# Substitutions in a minibinder against ribosomal protein bL21

The target is large ribosomal subunit protein bL21 from Bifidobacterium longum.

Target sequence: MYAIVKAGGHQEKVEVGDVILVNRLDAKKGDTVEFPVSLVVDGDKVTLAAADLAKVSVKAEVVNDEAKGPKISIQKYKNKTGVARRKGHRQKLTIVKITAIA

Starting binder sequence: QSMVERYLMALLYYLADALGRARRASKREARKIKRQVERRGARSLRMAKKHIRSDMDRLNYRKMQKGVAAAVAVIQARINQ

Structure prediction before any mutation:
């Protein structure tokens, strides 16, 4: 049994026990958060109707509320022969553990 | 990971996105999204069918069929409200 949920600007396939990285949430370590459910797959059954999905809740516990993603080098070229310049960037993320899909 | 499973997952992500857009859309826009789902669903099923090799592939193909039918029905219900 798994669900597709909307986490920030993208969708994630999740099962109970999964640990996922999402864009920063306004939540603290230990808080319970819920994600909008886009669909549920249970065996050969696919659930998509909003009325049926309202009966399903995807809950997660915040494991780390200020994780940082990998440092990303942004490479810019002024021309084909120019000196490349790099700028570091680290996206702020929240780590959550999926505790329930029910 | 079989090719049928890859087609199934890609289709499910697409259906989730399409349904989200249809819920926010006007009835006219939802009709357009329904047609897109029908066309993408038909194409995905044709491509996946060529790769059925096992009982698991047949199960996943059936999930694709059920997913498209369910998505179309949900969007149609939204249009009819």
């Amino acid at each position: 049994m798994y669900a597709i949920v909307k986490a920030g600007g993208h969708q994630e396939k999740v099962e109970v026990g999964d640990v996922i990285l999402v864009n920063r949430l306004d939540a603290k370590k230990g808080d319970t958060v819920e994600f909008p459910v886009s669909l549920v797959v249970d065996g050969d059954k696919v659930t998509l109707a909003a009325a049926d999905l309202a009966k399903v809740s995807v809950k997660a516990e915040v494991v780390n509320d200020e994780a940082k993603g990998p440092k990303i080098s942004i490479q810019k070229y002024k021309n084909k022969t120019g000196v490349a310049r790099r700028k570091g960037h680290r996206q702020k993320l929240t780590i959550v553990k999926i505790t329930a899909i029910a | 990971q079989s090719m049928v499973e890859r087609y199934l997952m890609a289709l499910l992500y697409y259906l989730a996105d399409a349904l989200g857009r249809a819920r926010r859309a006007s009835k006219r826009e939802a009709r357009k999204i329904k047609r897109q789902v029908e066309r993408r669903g038909a194409r995905s099923l044709r491509m996946a069918k060529k790769h059925i090799r096992s009982d698991m592939d047949r199960l996943n193909y059936r999930k694709m069929q059920k997913g498209v039918a369910a998505a179309v029905a949900v969007i149609q219900a939204r249009i009819n409200q």

Nothing here has been measured: the structures and all effects on binding are a model's predictions.

## K66N

K66N, in helix 3 of the starting binder, is predicted to boost binding greatly. Lys66 rests against the target's loop residue Asp44 and forms a salt bridge with it, whereas Asn66 hydrogen-bonds to its backbone. The binder's Leu59 and Arg62 also settle against Asp44, while Lys63 loses its hydrogen bond to the backbone of target Gly43. The shorter amide probably lets the helix sit more snugly on this loop. This variant becomes the running best.

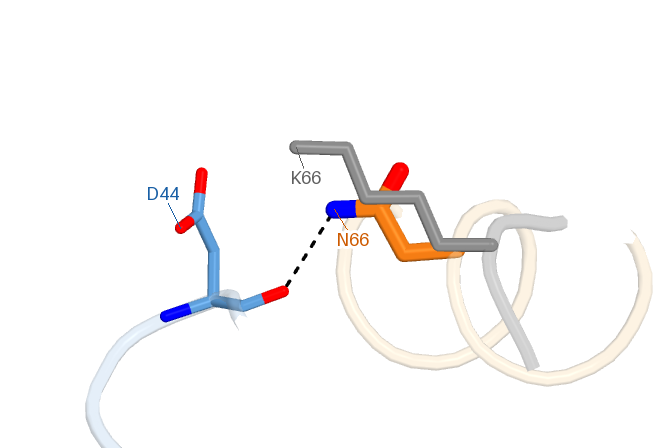
K66N beside target Asp44, with the old side chain in gray, the new one in orange and the target in blue. Each close-up shows one of several predicted models, with close polar atoms joined by dashes; the text goes by what most predictions agree on, which may be fewer bonds.

## M9I

In helix 1, M9I is predicted to diminish binding sharply. Met9 lies against Tyr2 and Lys13 on the target's strands; with isoleucine, the binder cannot be placed reliably. Both side chains are hydrophobic, so shape is the likely issue: isoleucine branches near the backbone and lacks methionine's flexible reach. Met9 stays.

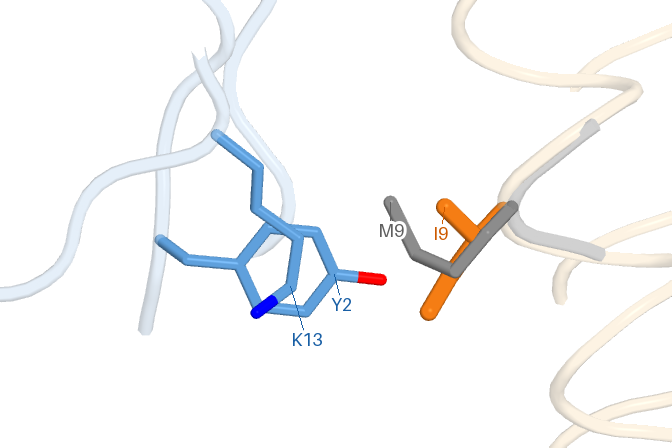
M9I with target Tyr2 and Lys13.

## A16F

The helix 1 substitution A16F is predicted to diminish binding severely. Ala16 only grazes the target's Ile4, Gln11, Ser38 and Leu39, which might suggest a cavity to fill. Yet the phenylalanine variant has no convincing docked arrangement, so the space is probably too shallow for a ring. The running best keeps alanine.

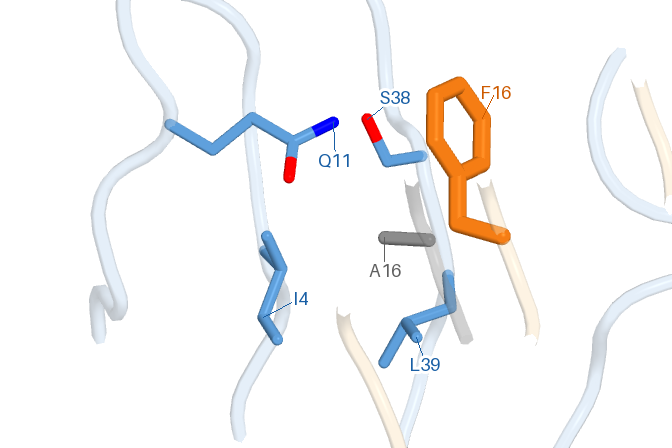
A16F among target Ile4, Gln11, Ser38 and Leu39.

## Y13F

Removing a hydroxyl from helix 1 with Y13F is predicted to boost binding. Tyr13 contacts target Ile4 and Gln11 and hydrogen-bonds to the backbone of Lys13. Phe13 gives up that bond, keeps a backbone hydrogen bond to Gln11, and extends its packing to target Glu12 and Lys13. Elsewhere, binder Arg62 trades packing against Asp44 for a salt bridge. The ring may seat better with no hydroxyl to satisfy, and Y13F is carried forward.

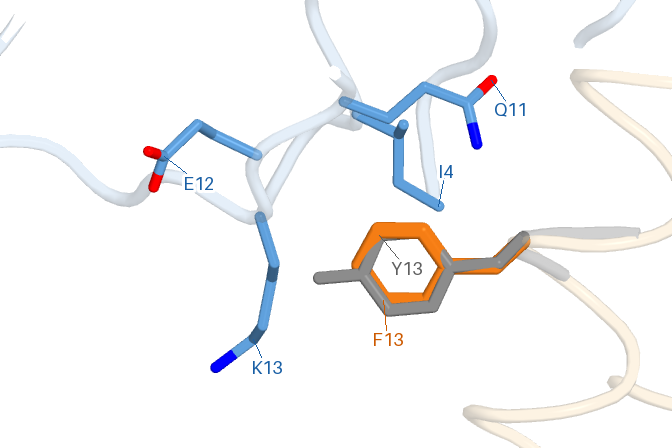
Y13F with target Ile4, Gln11, Glu12 and Lys13.

## F13D

At the same position, F13D is predicted to diminish binding drastically. Phe13 spreads across target Ile4 and the stretch from Gln11 to Lys13, and with aspartate no dependable complex emerges. A short carboxylate presumably cannot cover that surface and is costly to strip of water. Phe13 remains.

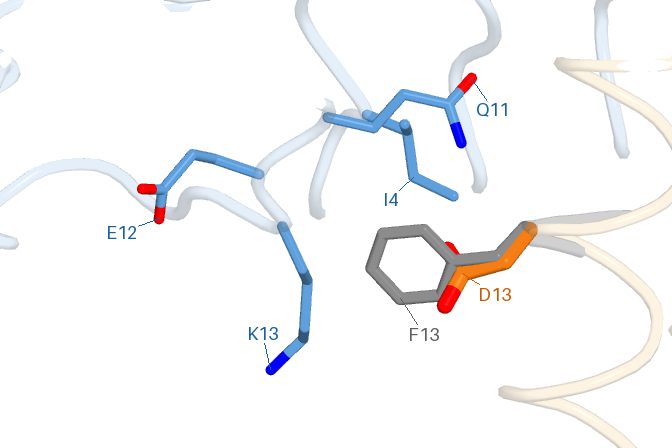
F13D laid onto the earlier design's pose, with target Ile4, Gln11, Glu12 and Lys13.

## K63I

K63I, in helix 3, is predicted to boost binding. Lys63 leans on target Val41 and Asp44; Ile63 keeps both and adds Gly43, while binder Arg62 regains its packing against Asp44. Lysine seems to serve here mainly through its hydrocarbon stem, and isoleucine offers similar surface without a charge to accommodate. The substitution joins the running best.

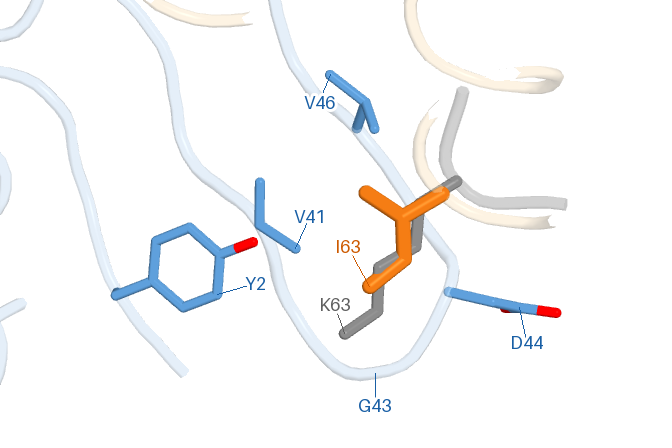
K63I with target Tyr2, Val41, Gly43, Asp44 and Val46.

## M9I, F13N and A16S

Together, M9I, F13N and A16S in helix 1 are predicted to diminish binding greatly. The original residues cover a strand surface that includes target Tyr2, Ile4 and Gln11 through Lys13, and the variant's position there is uncertain. M9I is already damaging alone, so the cost of the two polar replacements cannot be separated out. None is kept.

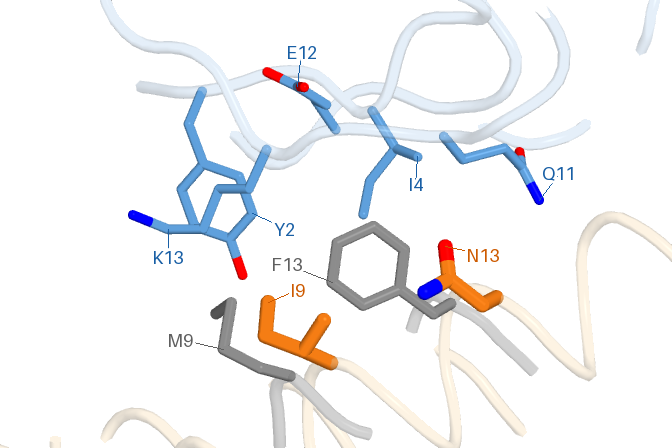
F13N and M9I with target Tyr2, Ile4, Gln11, Glu12 and Lys13.

## V74A

Predicted binding is essentially unchanged by V74A in helix 3. Val74 touches the target's loop residues Leu48 and Ala49, while Ala74 makes no lasting contact. Binder Arg23 gains a hydrogen bond to the Leu48 backbone; either that compensates, or the valine contributes little. The running best is left as it is.

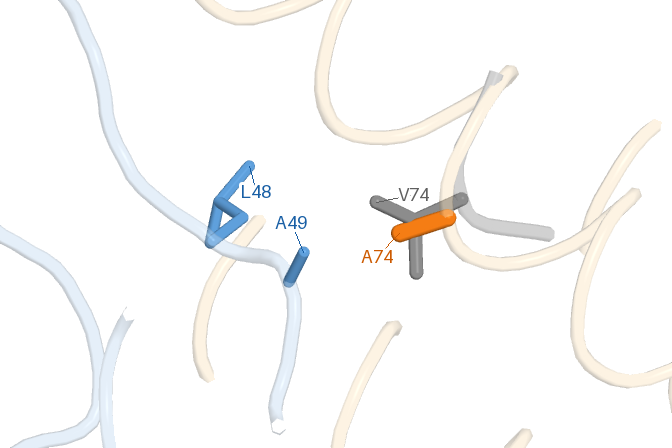
V74A beside target Leu48 and Ala49.

## A70Y

A70Y, in helix 3, is predicted to diminish binding steeply. Ala70 just brushes target Val46 and Leu48. Tyr70 lies against Val46, Thr47 and Leu48 and hydrogen-bonds to target Asp52, while binder Phe13 loses contact with Glu12. These mostly richer contacts do not explain so large a drop, though the bulky ring may disturb how helix 1 sits. Ala70 is retained.

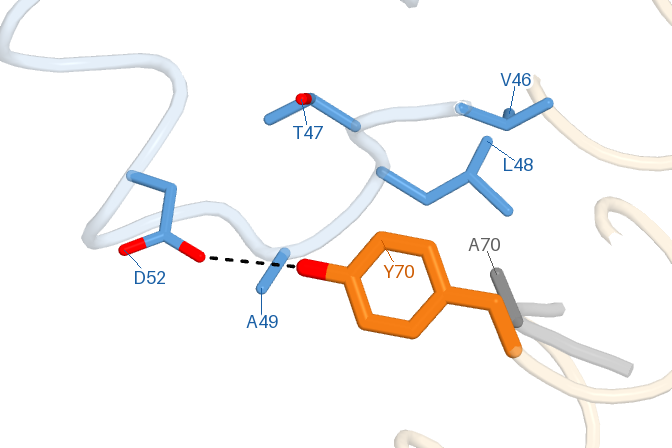
A70Y with target Val46, Thr47, Leu48, Ala49 and Asp52.

## L19V, D55P and V74A

Combining L19V in helix 1 with D55P and V74A in helix 3 is predicted to boost binding. The smaller Val19 and Ala74 both still reach target Leu48, although position 74 lets go of Ala49. Position 55 has no persistent target contact before or after. Binder Ala16 now nestles against target Ile4 and Leu39, and Asp17 gains a backbone hydrogen bond to Gln11.

Less bulk around Leu48 may let helix 1 move closer. However, V74A alone is neutral and the other two are not tested singly, so no one substitution can take the credit. All three enter the running best.

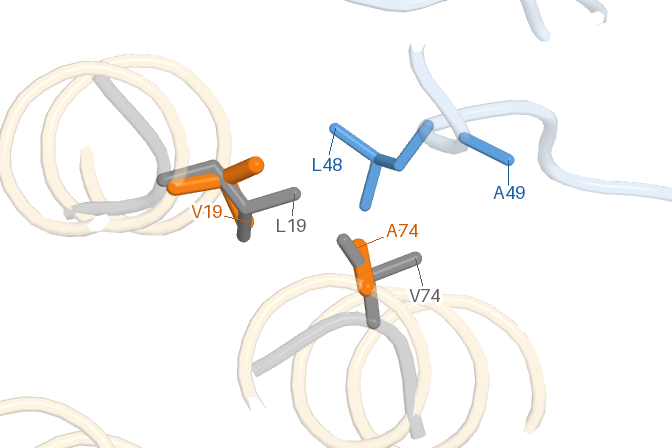
V74A and L19V with target Leu48 and Ala49.

## V19W

Placing tryptophan in helix 1 with V19W is predicted to diminish binding. Like valine, Trp19 contacts target Leu48, and it adds a hydrogen bond to that residue's backbone. But binder Arg23 loses its own bond there, Ala16 comes off target Ile4, and Asp17 loses its backbone bond to Gln11. The indole appears to prop the helix away from the strands. Val19 stays.

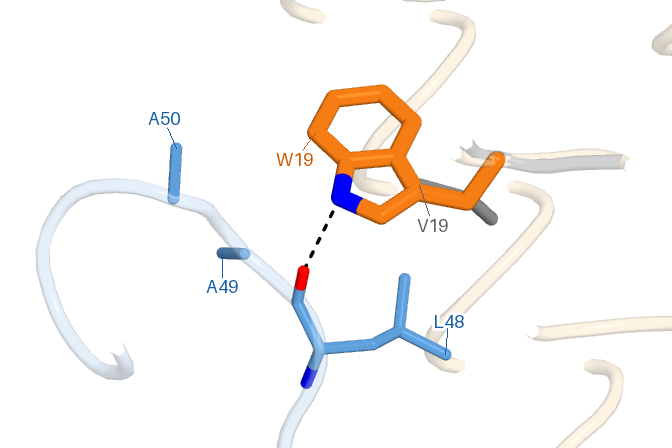
V19W with target Leu48, Ala49 and Ala50.

## D17Y

D17Y, in helix 1, leaves predicted binding about level. Aspartate and tyrosine make the same backbone hydrogen bond to target Gln11, which probably explains why such different side chains are interchangeable here. The substitution is not taken up.

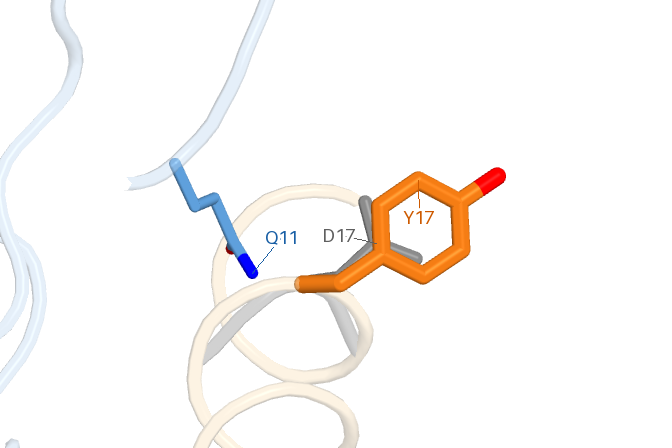
D17Y beside target Gln11.

## L12K, A70M and A74L

The variant with L12K in helix 1 and A70M and A74L in helix 3 is predicted to diminish binding severely. Leu12 sits against target Tyr2 and Leu39, and both alanines meet Leu48; after the changes, no trustworthy binding mode is found. A charge on a hydrophobic patch, crowding at Leu48, or both could be responsible. The variant is set aside.

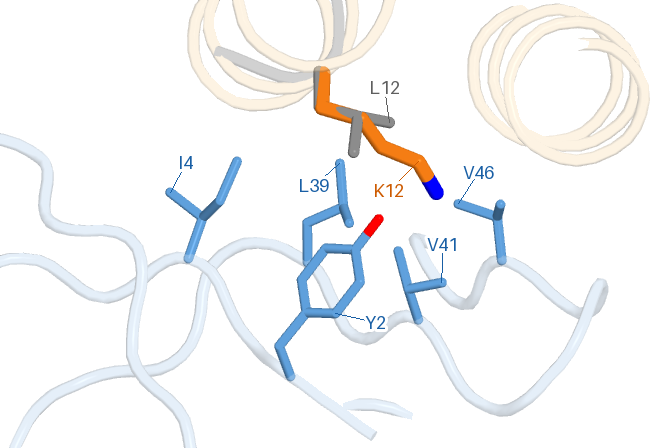
L12K laid onto the earlier design's pose, with target Tyr2, Ile4, Leu39, Val41 and Val46.

## A70N

With A70N in helix 3, binding is predicted to hold steady. Alanine's contact with target Leu48 gives way to a hydrogen bond from Asn70 to the backbone of target Val46, apparently an even trade. Taken with A70Y, this suggests that size matters more than polarity here. The running best keeps Ala70.

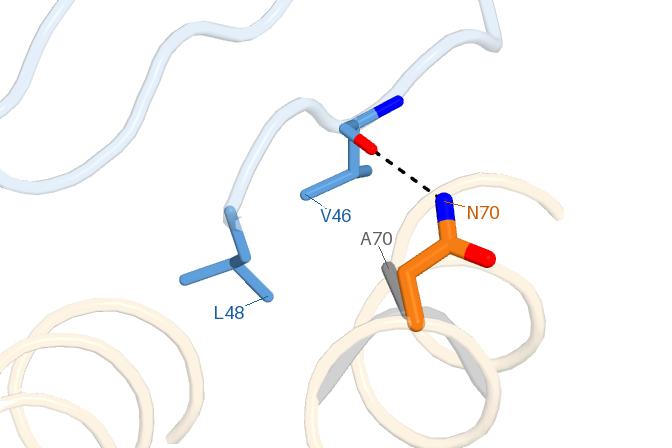
A70N with target Val46 and Leu48.

## L15R, R62L and N66T

L15R in helix 1, with R62L and N66T in helix 3, is predicted to diminish binding sharply. Leu15 only skims target Leu48, but Arg62 forms a salt bridge with target Asp44 and Asn66 bonds to its backbone. The variant cannot be docked with any certainty. Losing the hold on Asp44 is a plausible cause, although the new charge at position 15 may contribute. None is carried forward.

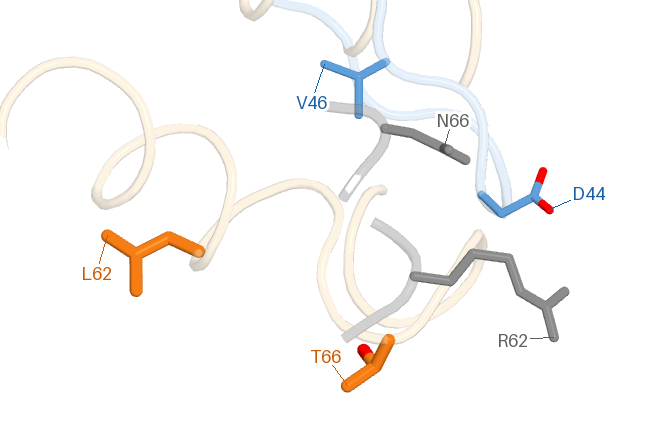
N66T and R62L laid onto the earlier design's pose, with target Asp44 and Val46.

## R24T

The helix 1 substitution R24T makes no appreciable difference to predicted binding. Arg24 lies near the target's Lys6, another positive charge, whereas Thr24 has no stable target contact. Binder Ala70 also slips off Leu48. The repulsion may be weak, or its relief may be offset by the lost packing. Arg24 remains.

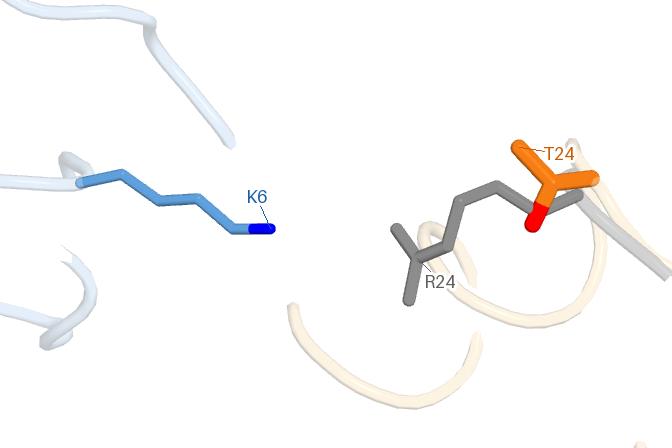
R24T near target Lys6.

## L59F

L59F, in helix 3, is predicted to leave binding much the same. Leu59 rests on target Asp44, and Phe59 reaches Gly43 as well. These loop residues probably offer little hydrophobic surface for a larger ring to bury. The substitution is not kept.

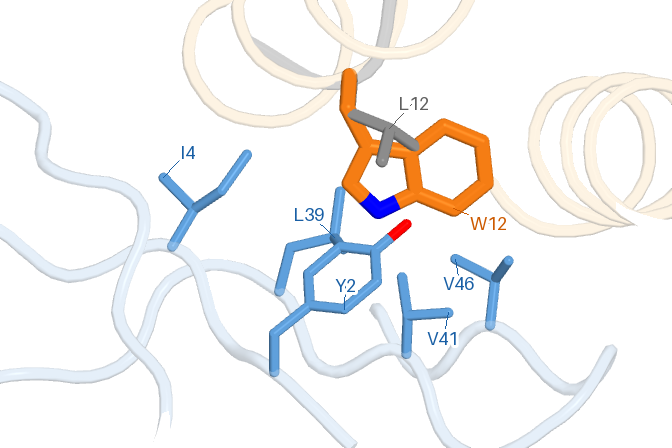
L59F with target Gly43 and Asp44.

## L12W, V19F and A71M

Introducing L12W and V19F in helix 1 and A71M in helix 3 is predicted to diminish binding greatly. Leu12 contacts target Tyr2 and Leu39, Val19 rests on Leu48, and Ala71 lightly touches that same leucine. With all three enlarged, the binder has no well-defined placement. Crowding is the likely reason, though it cannot be assigned to one position. The running best is unchanged.

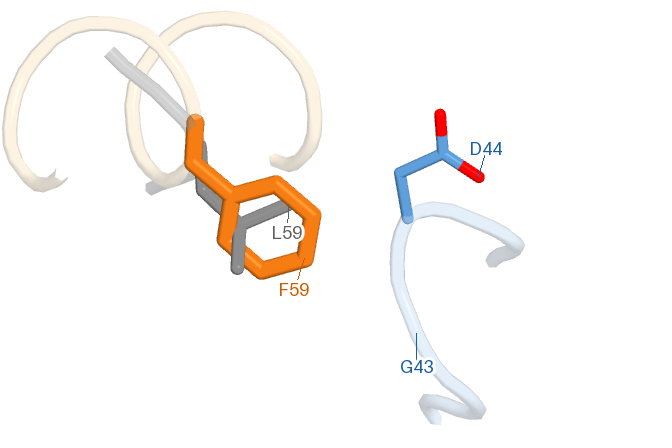
L12W laid onto the earlier design's pose, with target Tyr2, Ile4, Leu39, Val41 and Val46.

## The resulting design

The overall best carries Y13F, L19V, D55P, K63I, K66N and V74A, which together are predicted to boost binding greatly over the starting design.

Final binder sequence: QSMVERYLMALLFYLADAVGRARRASKREARKIKRQVERRGARSLRMAKKHIRSPMDRLNYRIMQNGVAAAVAAIQARINQ

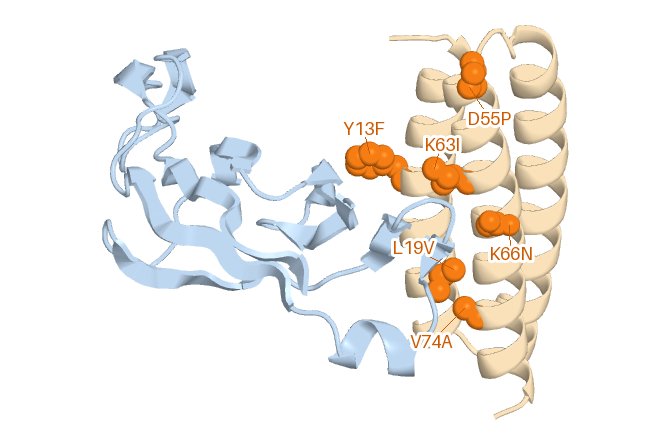
The whole final complex, with the target in pale blue, the binder in pale orange and side chains that differ from the start as orange spheres.

## What the predictions favor

Against the target's strands, the predictions favor a closely fitted hydrophobic face on binder helix 1: a flexible Met9 on Tyr2, Leu12 on Tyr2 and Leu39, Phe13 across Ile4 and Gln11 through Lys13, and a small Ala16 by Ile4 and Leu39. Isoleucine at 9, aspartate at 13 and a ring at 16 are best avoided.

Around the target's Asp44 loop, they favor mixed chemistry on helix 3: a short amide at 66 to bond to the backbone and an aliphatic residue at 63 against target Val41. Binder Arg62 supplies a salt bridge, though its separate value is untested.

Around target Leu48, they favor compact side chains at binder positions 19 and 70, with alanine sufficient at 74. Large aromatics at 19 or 70 diminish predicted binding even when they add hydrogen bonds, so a new contact there should be weighed against what helix 1 loses on the strands.